The target is a DUF7660 domain-containing protein from a Chitinophagaceae bacterium, and the sequence used here may be just one domain of it. Its binding site combines a helical surface, rich in tyrosines, with neighbouring loops and both ends of the chain. Every structure and binding effect below was computed, and none was measured.

The target sequence: MQFPDTNNINSRESFIEFIELLHADLNQNKEKWENSTLETFLETLAQYAKDIQGYYDYSTPGINADTPSWKVFADMLIGASVYE

The starting binder, a 125-residue nanobody: QVQLVESGGGSVQAGGSLRLSCAASGKDFSHYPMGWFRQAPGKEREGVAALFPVFRSTYYADSVKGRFTVSLDNAKNTVYLQMNSLKPEDTALYYCAAAKRKGYPNFGPGEADYWGQGTQVTVSA

In silico complex, binder last:
């Protein structure tokens, strides 16, 4: 499975397209999703949201997860699909 | 049974190039952050380059930006470090490492659970 580059997710419209791609990936690659049920996905989404600032601090300094953006929301959703 | 095996280290003159390889086995690392650390004698181990496959992003230490390139071959489960324009200060034992778990959002040395044995890189003036 391969998720879109979230640097291009900067509007409601691009976020909608991202969600459609994410849903198609779940349907096509369910066995590769670590968190493929609503229960596990929501649990892990909360945990990934707590942890995601570490990713930005390490890889892309200057992004603050406390400042909401379409990119940050998309990154959290991607992380929740595979996070153990 | 999880193994990370580095190769490609050696001696080279300043300005030269080396390509390190890290063959991973015993686990599918396709969604794990992976990368390279190095440790010179008397210094702490430091992060050199990292790959976050889930986000398709990379990180480089300031001291190696523009000179080193990390890449991943998923079919071979192998991570590479291309080192160009090498300097004597790049001399160190280079380690391949992988993060604690899939999608892990951080990759400092305390966040890696899987380590190779290391490969020596020596750059002479």
């Amino acid at each position: 499975m391969q998720f879109p580059d979230t640097n291009n997710i900067n509007s409601r419209e691009s976020f909608i397209e991202f969600i459609e791609l994410l849903h198609a990936d779940l349907n096509q690659n369910k066995e590769k999703w670590e968190n493929s049920t609503l229960e596990t996905f929501l649990e892990t989404l909360a945990q990934y949201a707590k942890d995601i600032q570490g990713y930005y601090d390490y890889s892309t300094p200057g992004i603050n997860a406390d400042t909401p953006s379409w990119k940050v929301f998309a990154d959290m959703l991607i992380g929740a699909s595979v996070y153990e | 049974q999880v193994q990370l095996v580095e190769s490609g280290g050696g001696s080279v003159q300043a300005g030269g190039s080396l390509r390190l390889s890290c063959a991973a086995s015993g686990k599918d690392f396709s969604h794990y952050p992976m990368g390279w650390f190095r440790q010179a004698p008397g210094k702490e181990r430091e992060g050199v380059a990292a790959l976050f496959p889930v986000f398709r992003s990379t990180y480089y230490a300031d001291s190696v930006k523009g000179r080193f390139t990390v890449s991943l071959d998923n079919a071979k489960n192998t991570v590479y470090l291309q080192m160009n324009s090498l300097k004597p200060e790049d001399t160190a034992l280079y380690y391949c490492a992988a993060a604690k778990r899939k999608g892990y959002p951080n990759f400092g040395p305390g966040e890696a659970d899987y380590w190779g044995q290391g490969t020596q890189v020596t750059v002479s003036a």

Residues are numbered sequentially along each chain, without antibody numbering. Each trial made swaps in the template, the best nanobody up to that point.

The first trial put isoleucine in place of Phe55, a CDR2 residue lying against the target's Tyr48, Tyr55, Asp75 and Ile78. Predicted binding was weaker. No reliable pose emerged, perhaps because a shorter, branched side chain could not span the same patch.

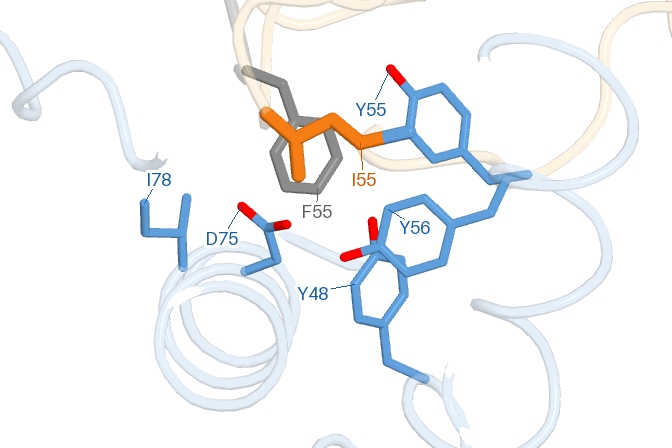
Isoleucine in place of Phe55 near the target's Tyr48, Tyr55 and Ile78, with the old side chain gray, the new one orange and target residues blue. In every panel, a dashed line is a polar contact in that particular model; a bond that most other predictions lack is treated as absent in the text.

Next came arginine in place of Ser57, which hydrogen-bonded to the target's Tyr55. The swap was expected to hurt. The binder's placement became uncertain, suggesting that a long, charged side chain fits poorly here.

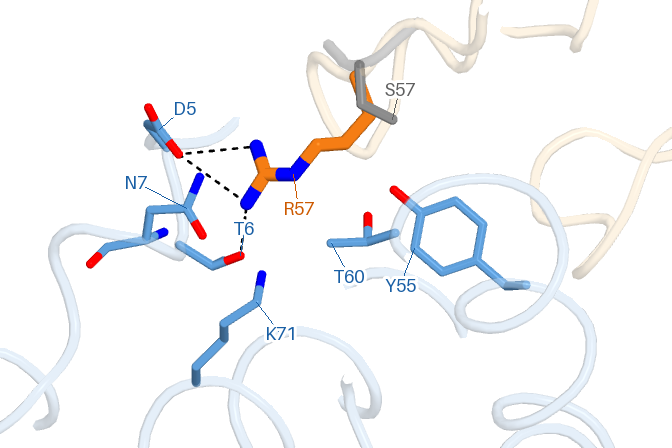
Arginine in place of Ser57, with the target's Asp5, Tyr55 and Lys71.

The third trial paired methionine in place of Phe52 with leucine in place of Phe107, in CDR3. The first ring touched the target's Tyr55, Tyr58 and Ser59, while the second residue met Tyr58 through packing and a backbone hydrogen bond. Predicted affinity was much higher, and this became the template.

Both new residues packed on Tyr58, and Leu107 kept the bond. The binder's Asn106 and Lys102 gained hydrogen bonds to the backbones of target Gly54 and Glu84, although Arg101 and Pro105 each lost one. More flexible side chains may have let the loops settle, but neither swap can take the credit alone.

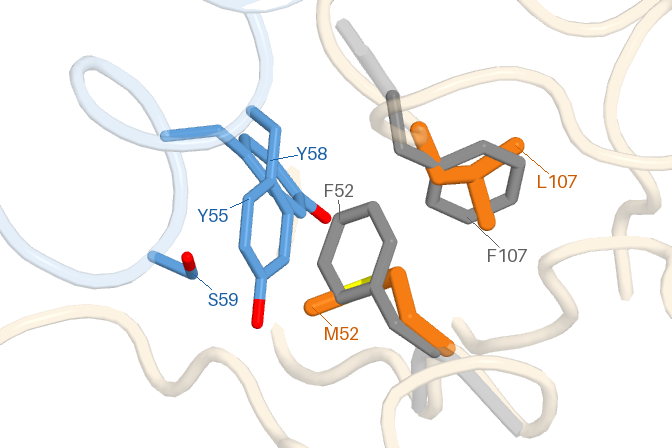
Methionine and leucine in place of Phe52 and Phe107, beside the target's Tyr55, Tyr58 and Ser59.

Glycine in place of Val54 removed a side chain that rested on the target's Phe3 and Val82. Predicted affinity fell. Glycine only grazed target Ile78 and Val82, and the pose shifted, so the valine probably supplied useful hydrophobic bulk.

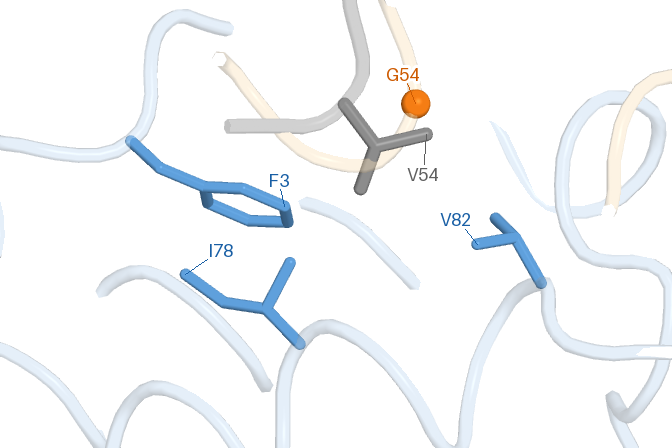
Glycine in place of Val54, with the target's Phe3, Ile78 and Val82.

The fifth trial combined asparagine in place of Tyr59 with proline in place of Tyr104. These tyrosines leaned on the target's Tyr58 and Tyr83, respectively. Predicted binding was far weaker, with no dependable pose. Losing either ring could be responsible, as could proline's constraint on CDR3.

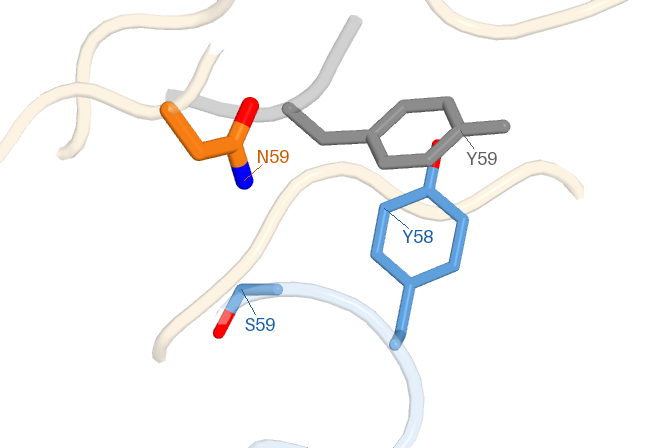
Asparagine in place of Tyr59, near the target's Tyr58 and Ser59.

Leucine then went in place of both Tyr32, a CDR1 residue that brushed the target's Glu84, and Phe55, on its patch around target Tyr48. The pair was expected to hurt. Leu32 made no lasting contact, Leu55 kept the patch except for Tyr48, and the binder's Gly103 lost its bond to that same tyrosine. Together with the isoleucine result, this hinted that position 55 needs the ring's reach.

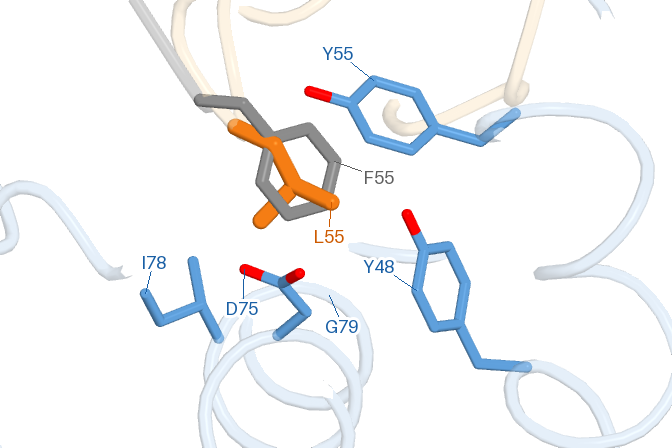
Leucine in place of Phe55, among the target's Tyr48, Tyr55, Asp75 and Ile78.

The seventh trial tried glycine in place of Tyr59 and isoleucine in place of Tyr104, the rings touching target Tyr58 and Tyr83. Predicted affinity dropped sharply, and the complex could not be modelled with confidence. At least one of these tyrosines seemed important, though the paired swaps could not show which.

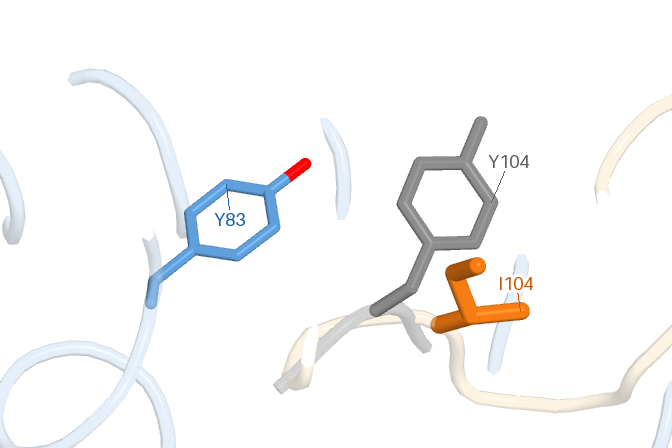
Isoleucine in place of Tyr104, overlaid on the template's pose beside the target's Tyr83.

In CDR3, tyrosine in place of Gly103 came with tryptophan in place of Pro105. The glycine's backbone hydrogen-bonded to the target's Tyr48, and the proline lay against its Tyr48, Asp51 and Tyr55. This was expected to hurt badly. No convincing pose was found, plausibly because two large rings overcrowded a closely fitting loop.

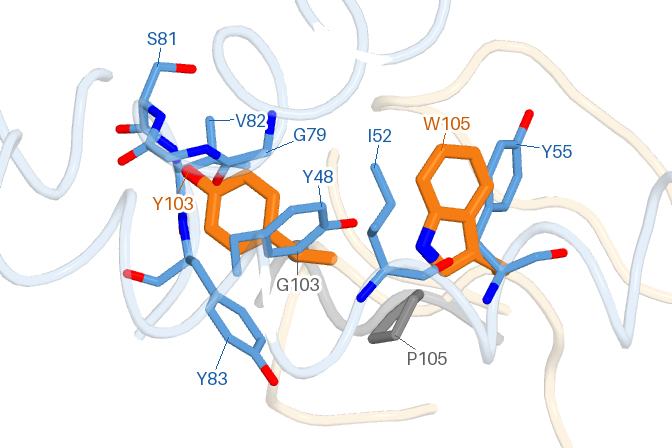
Tyrosine and tryptophan in place of Gly103 and Pro105, overlaid on the template's pose near the target's Tyr48, Tyr55 and Tyr83.

The ninth trial tested only threonine in place of Gly103, the backbone partner of target Tyr48. Predicted binding was much weaker. Threonine touched the target's Val82 and Tyr83, but the Tyr48 bond disappeared, as did the backbone bonds from the binder's Lys102 to target Glu84. Even a modest side chain apparently disturbed this stretch.

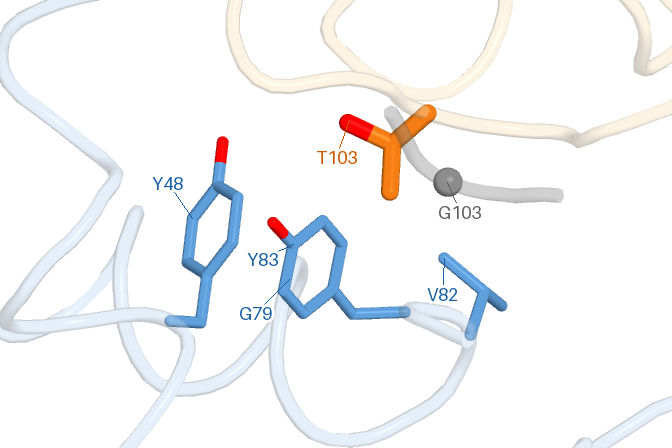
Threonine in place of Gly103, with the target's Tyr48, Val82 and Tyr83.

Histidine in place of Tyr32 altered the residue that skimmed the target's Glu84. Predicted affinity was essentially unchanged, and the template stayed. Histidine had no persistent target contact, while the binder's Arg101 gained hydrogen bonds to target Tyr83 and Glu84. Position 32 seemed to contribute little directly.

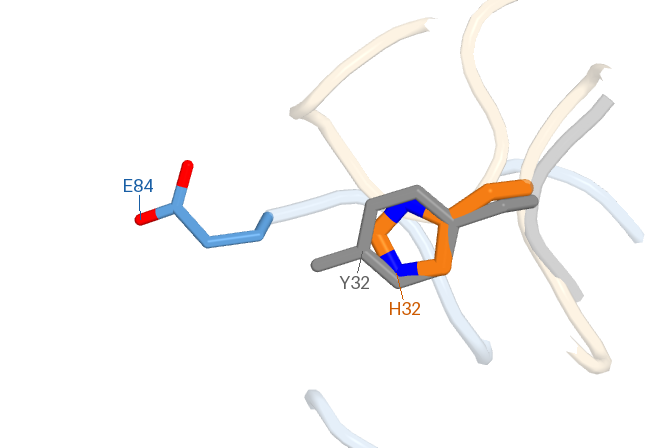
Histidine in place of Tyr32, near the target's Glu84.

The eleventh trial brought isoleucine in place of Val54, which sat on the target's Phe3 and Val82, and lysine in place of Arg101, which sat on its Tyr83 and Glu84. The combination was expected to help and became the template. Lysine preserved the charge and both contacts, while isoleucine also reached target Ile78, though some CDR3 packing was lost. Fuller hydrophobic filling would fit the earlier glycine result, but the two effects were not separated.

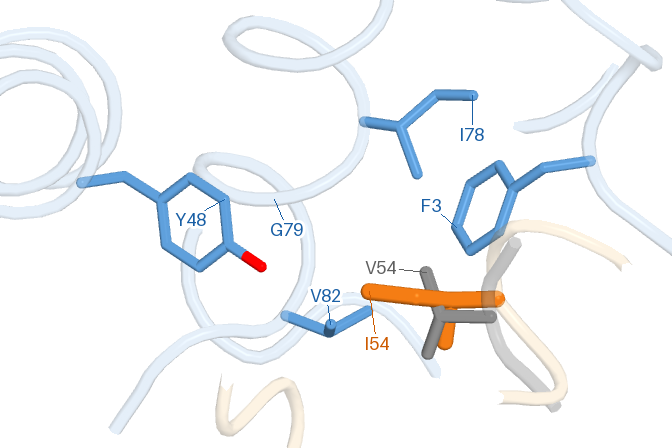
Isoleucine in place of Val54, beside the target's Phe3, Ile78 and Val82.

Leucine in place of Ala50 enlarged a CDR2 residue touching the target's Tyr58. Predicted affinity was far lower. Leucine still met Tyr58, but the binder's Met52 no longer did, and Lys101 left target Tyr83. The extra bulk probably displaced its neighbours.

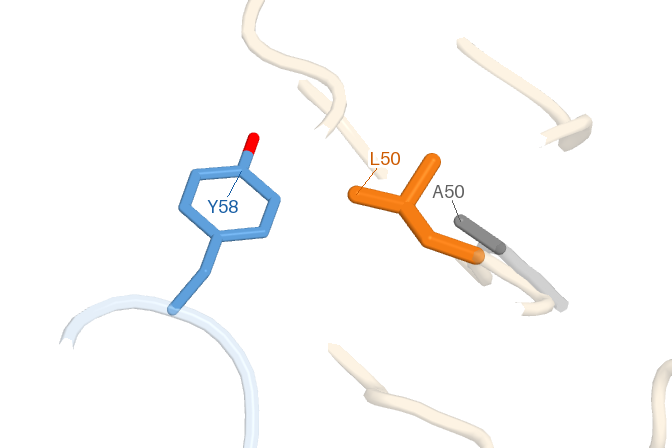
Leucine in place of Ala50, against the target's Tyr58.

The thirteenth trial used proline in place of Lys101 and glutamate in place of Pro105. The lysine contacted the target's Tyr83 and Glu84, and the original proline its Tyr55. Predicted binding weakened greatly, and no trustworthy pose remained. The swaps may have reshaped CDR3, and they also made it more negative beside an acidic part of the target.

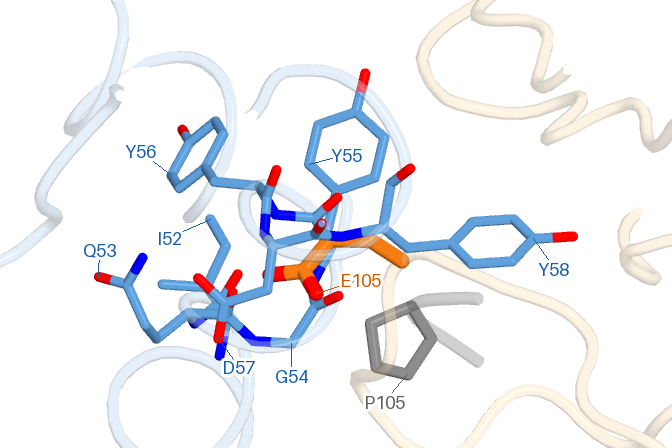
Glutamate in place of Pro105, overlaid on the template's pose near the target's Tyr55 and Asp57.

Asparagine in place of Ser57 was then joined by leucine in place of Tyr59. The serine both packed against and hydrogen-bonded to target Tyr55, and the tyrosine touched target Tyr58. Predicted affinity went down. Asparagine kept only the bond, while leucine contacted the target's Tyr58 and Ser59. Such small contact changes did not clearly explain the decline.

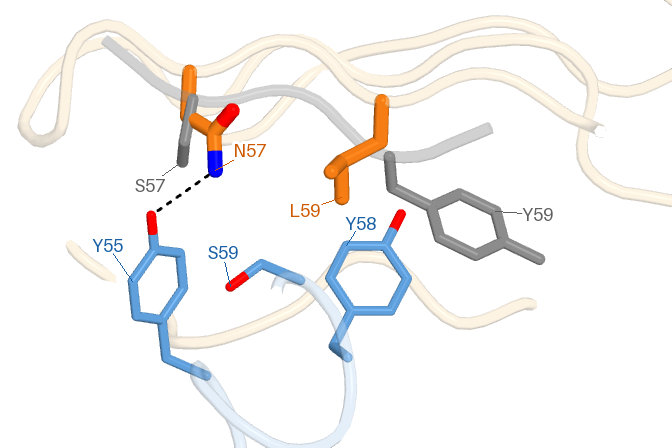
Asparagine and leucine in place of Ser57 and Tyr59, with the target's Tyr55, Tyr58 and Ser59.

The fifteenth trial set serine in place of Ala50, which packed on the target's Tyr58, and glutamine in place of Gly108, which only just reached it. Weaker binding was predicted. Glutamine gained Tyr58 packing and a hydrogen bond to the backbone of target Gly54, but serine lost steady contact. The pose moved and the binder's Met52 left both target Tyr55 and Tyr58, which may have outweighed the gains.

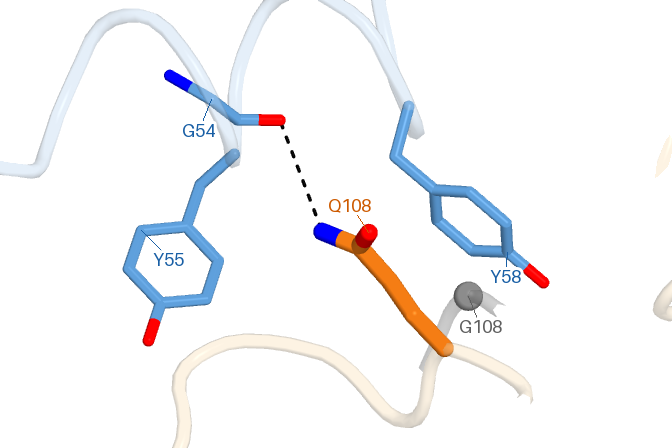
Glutamine in place of Gly108, near the target's Gly54, Tyr55 and Tyr58.

Threonine in place of His31 changed a CDR1 residue touching the target's Phe3 and Val82. Predicted binding was stronger, and the swap was kept. Threonine retained only the Val82 contact, so the contacts alone did not account for the improvement.

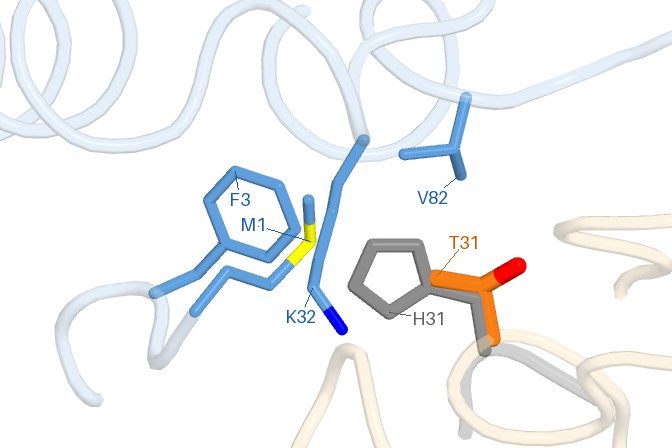
Threonine in place of His31, with the target's Met1, Phe3, Lys32 and Val82.

That design was the best overall, carrying Thr31, Met52, Ile54, Lys101 and Leu107. Its interface was modelled with confidence, and its predicted binding was far stronger than the starting nanobody's.

The final sequence: QVQLVESGGGSVQAGGSLRLSCAASGKDFSTYPMGWFRQAPGKEREGVAALMPIFRSTYYADSVKGRFTVSLDNAKNTVYLQMNSLKPEDTALYYCAAAKKKGYPNLGPGEADYWGQGTQVTVSA

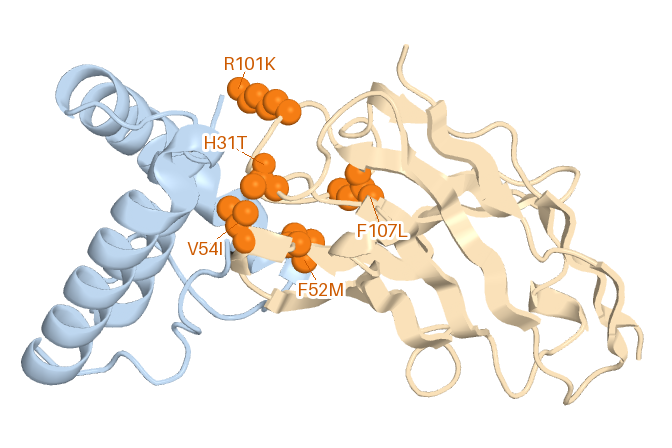
The final complex, with the target pale blue, the binder pale orange and side chains that differ from the start as orange spheres.

For this target, the predictions favor close hydrophobic packing from CDR2 and a CDR3 backbone free to form hydrogen bonds. Around the target's Tyr58, they favor a small Ala50 with flexible Met52 and Leu107, and probably aromatic Tyr59. The target's Phe3, Ile78 and Val82 suit a branched hydrophobic residue such as Ile54, with compact Thr31 alongside. Its Tyr48 and Tyr55 patch suits the ring of Phe55, and the small, polar Ser57 supplies a hydrogen bond to that tyrosine 55.

In CDR3, the favored arrangement keeps Gly103 bonded to target Tyr48, a positive residue at 101 beside target Glu84, and Lys102 forming a salt bridge with target Glu34. The binder's Tyr104 and Pro105 are safest retained, although they were only ever changed alongside other residues. The predictions argue against bulk at binder positions 50, 57 and 103, against trimming 54 or 55, and against gaining a new contact at the cost of those that hold the loops in position.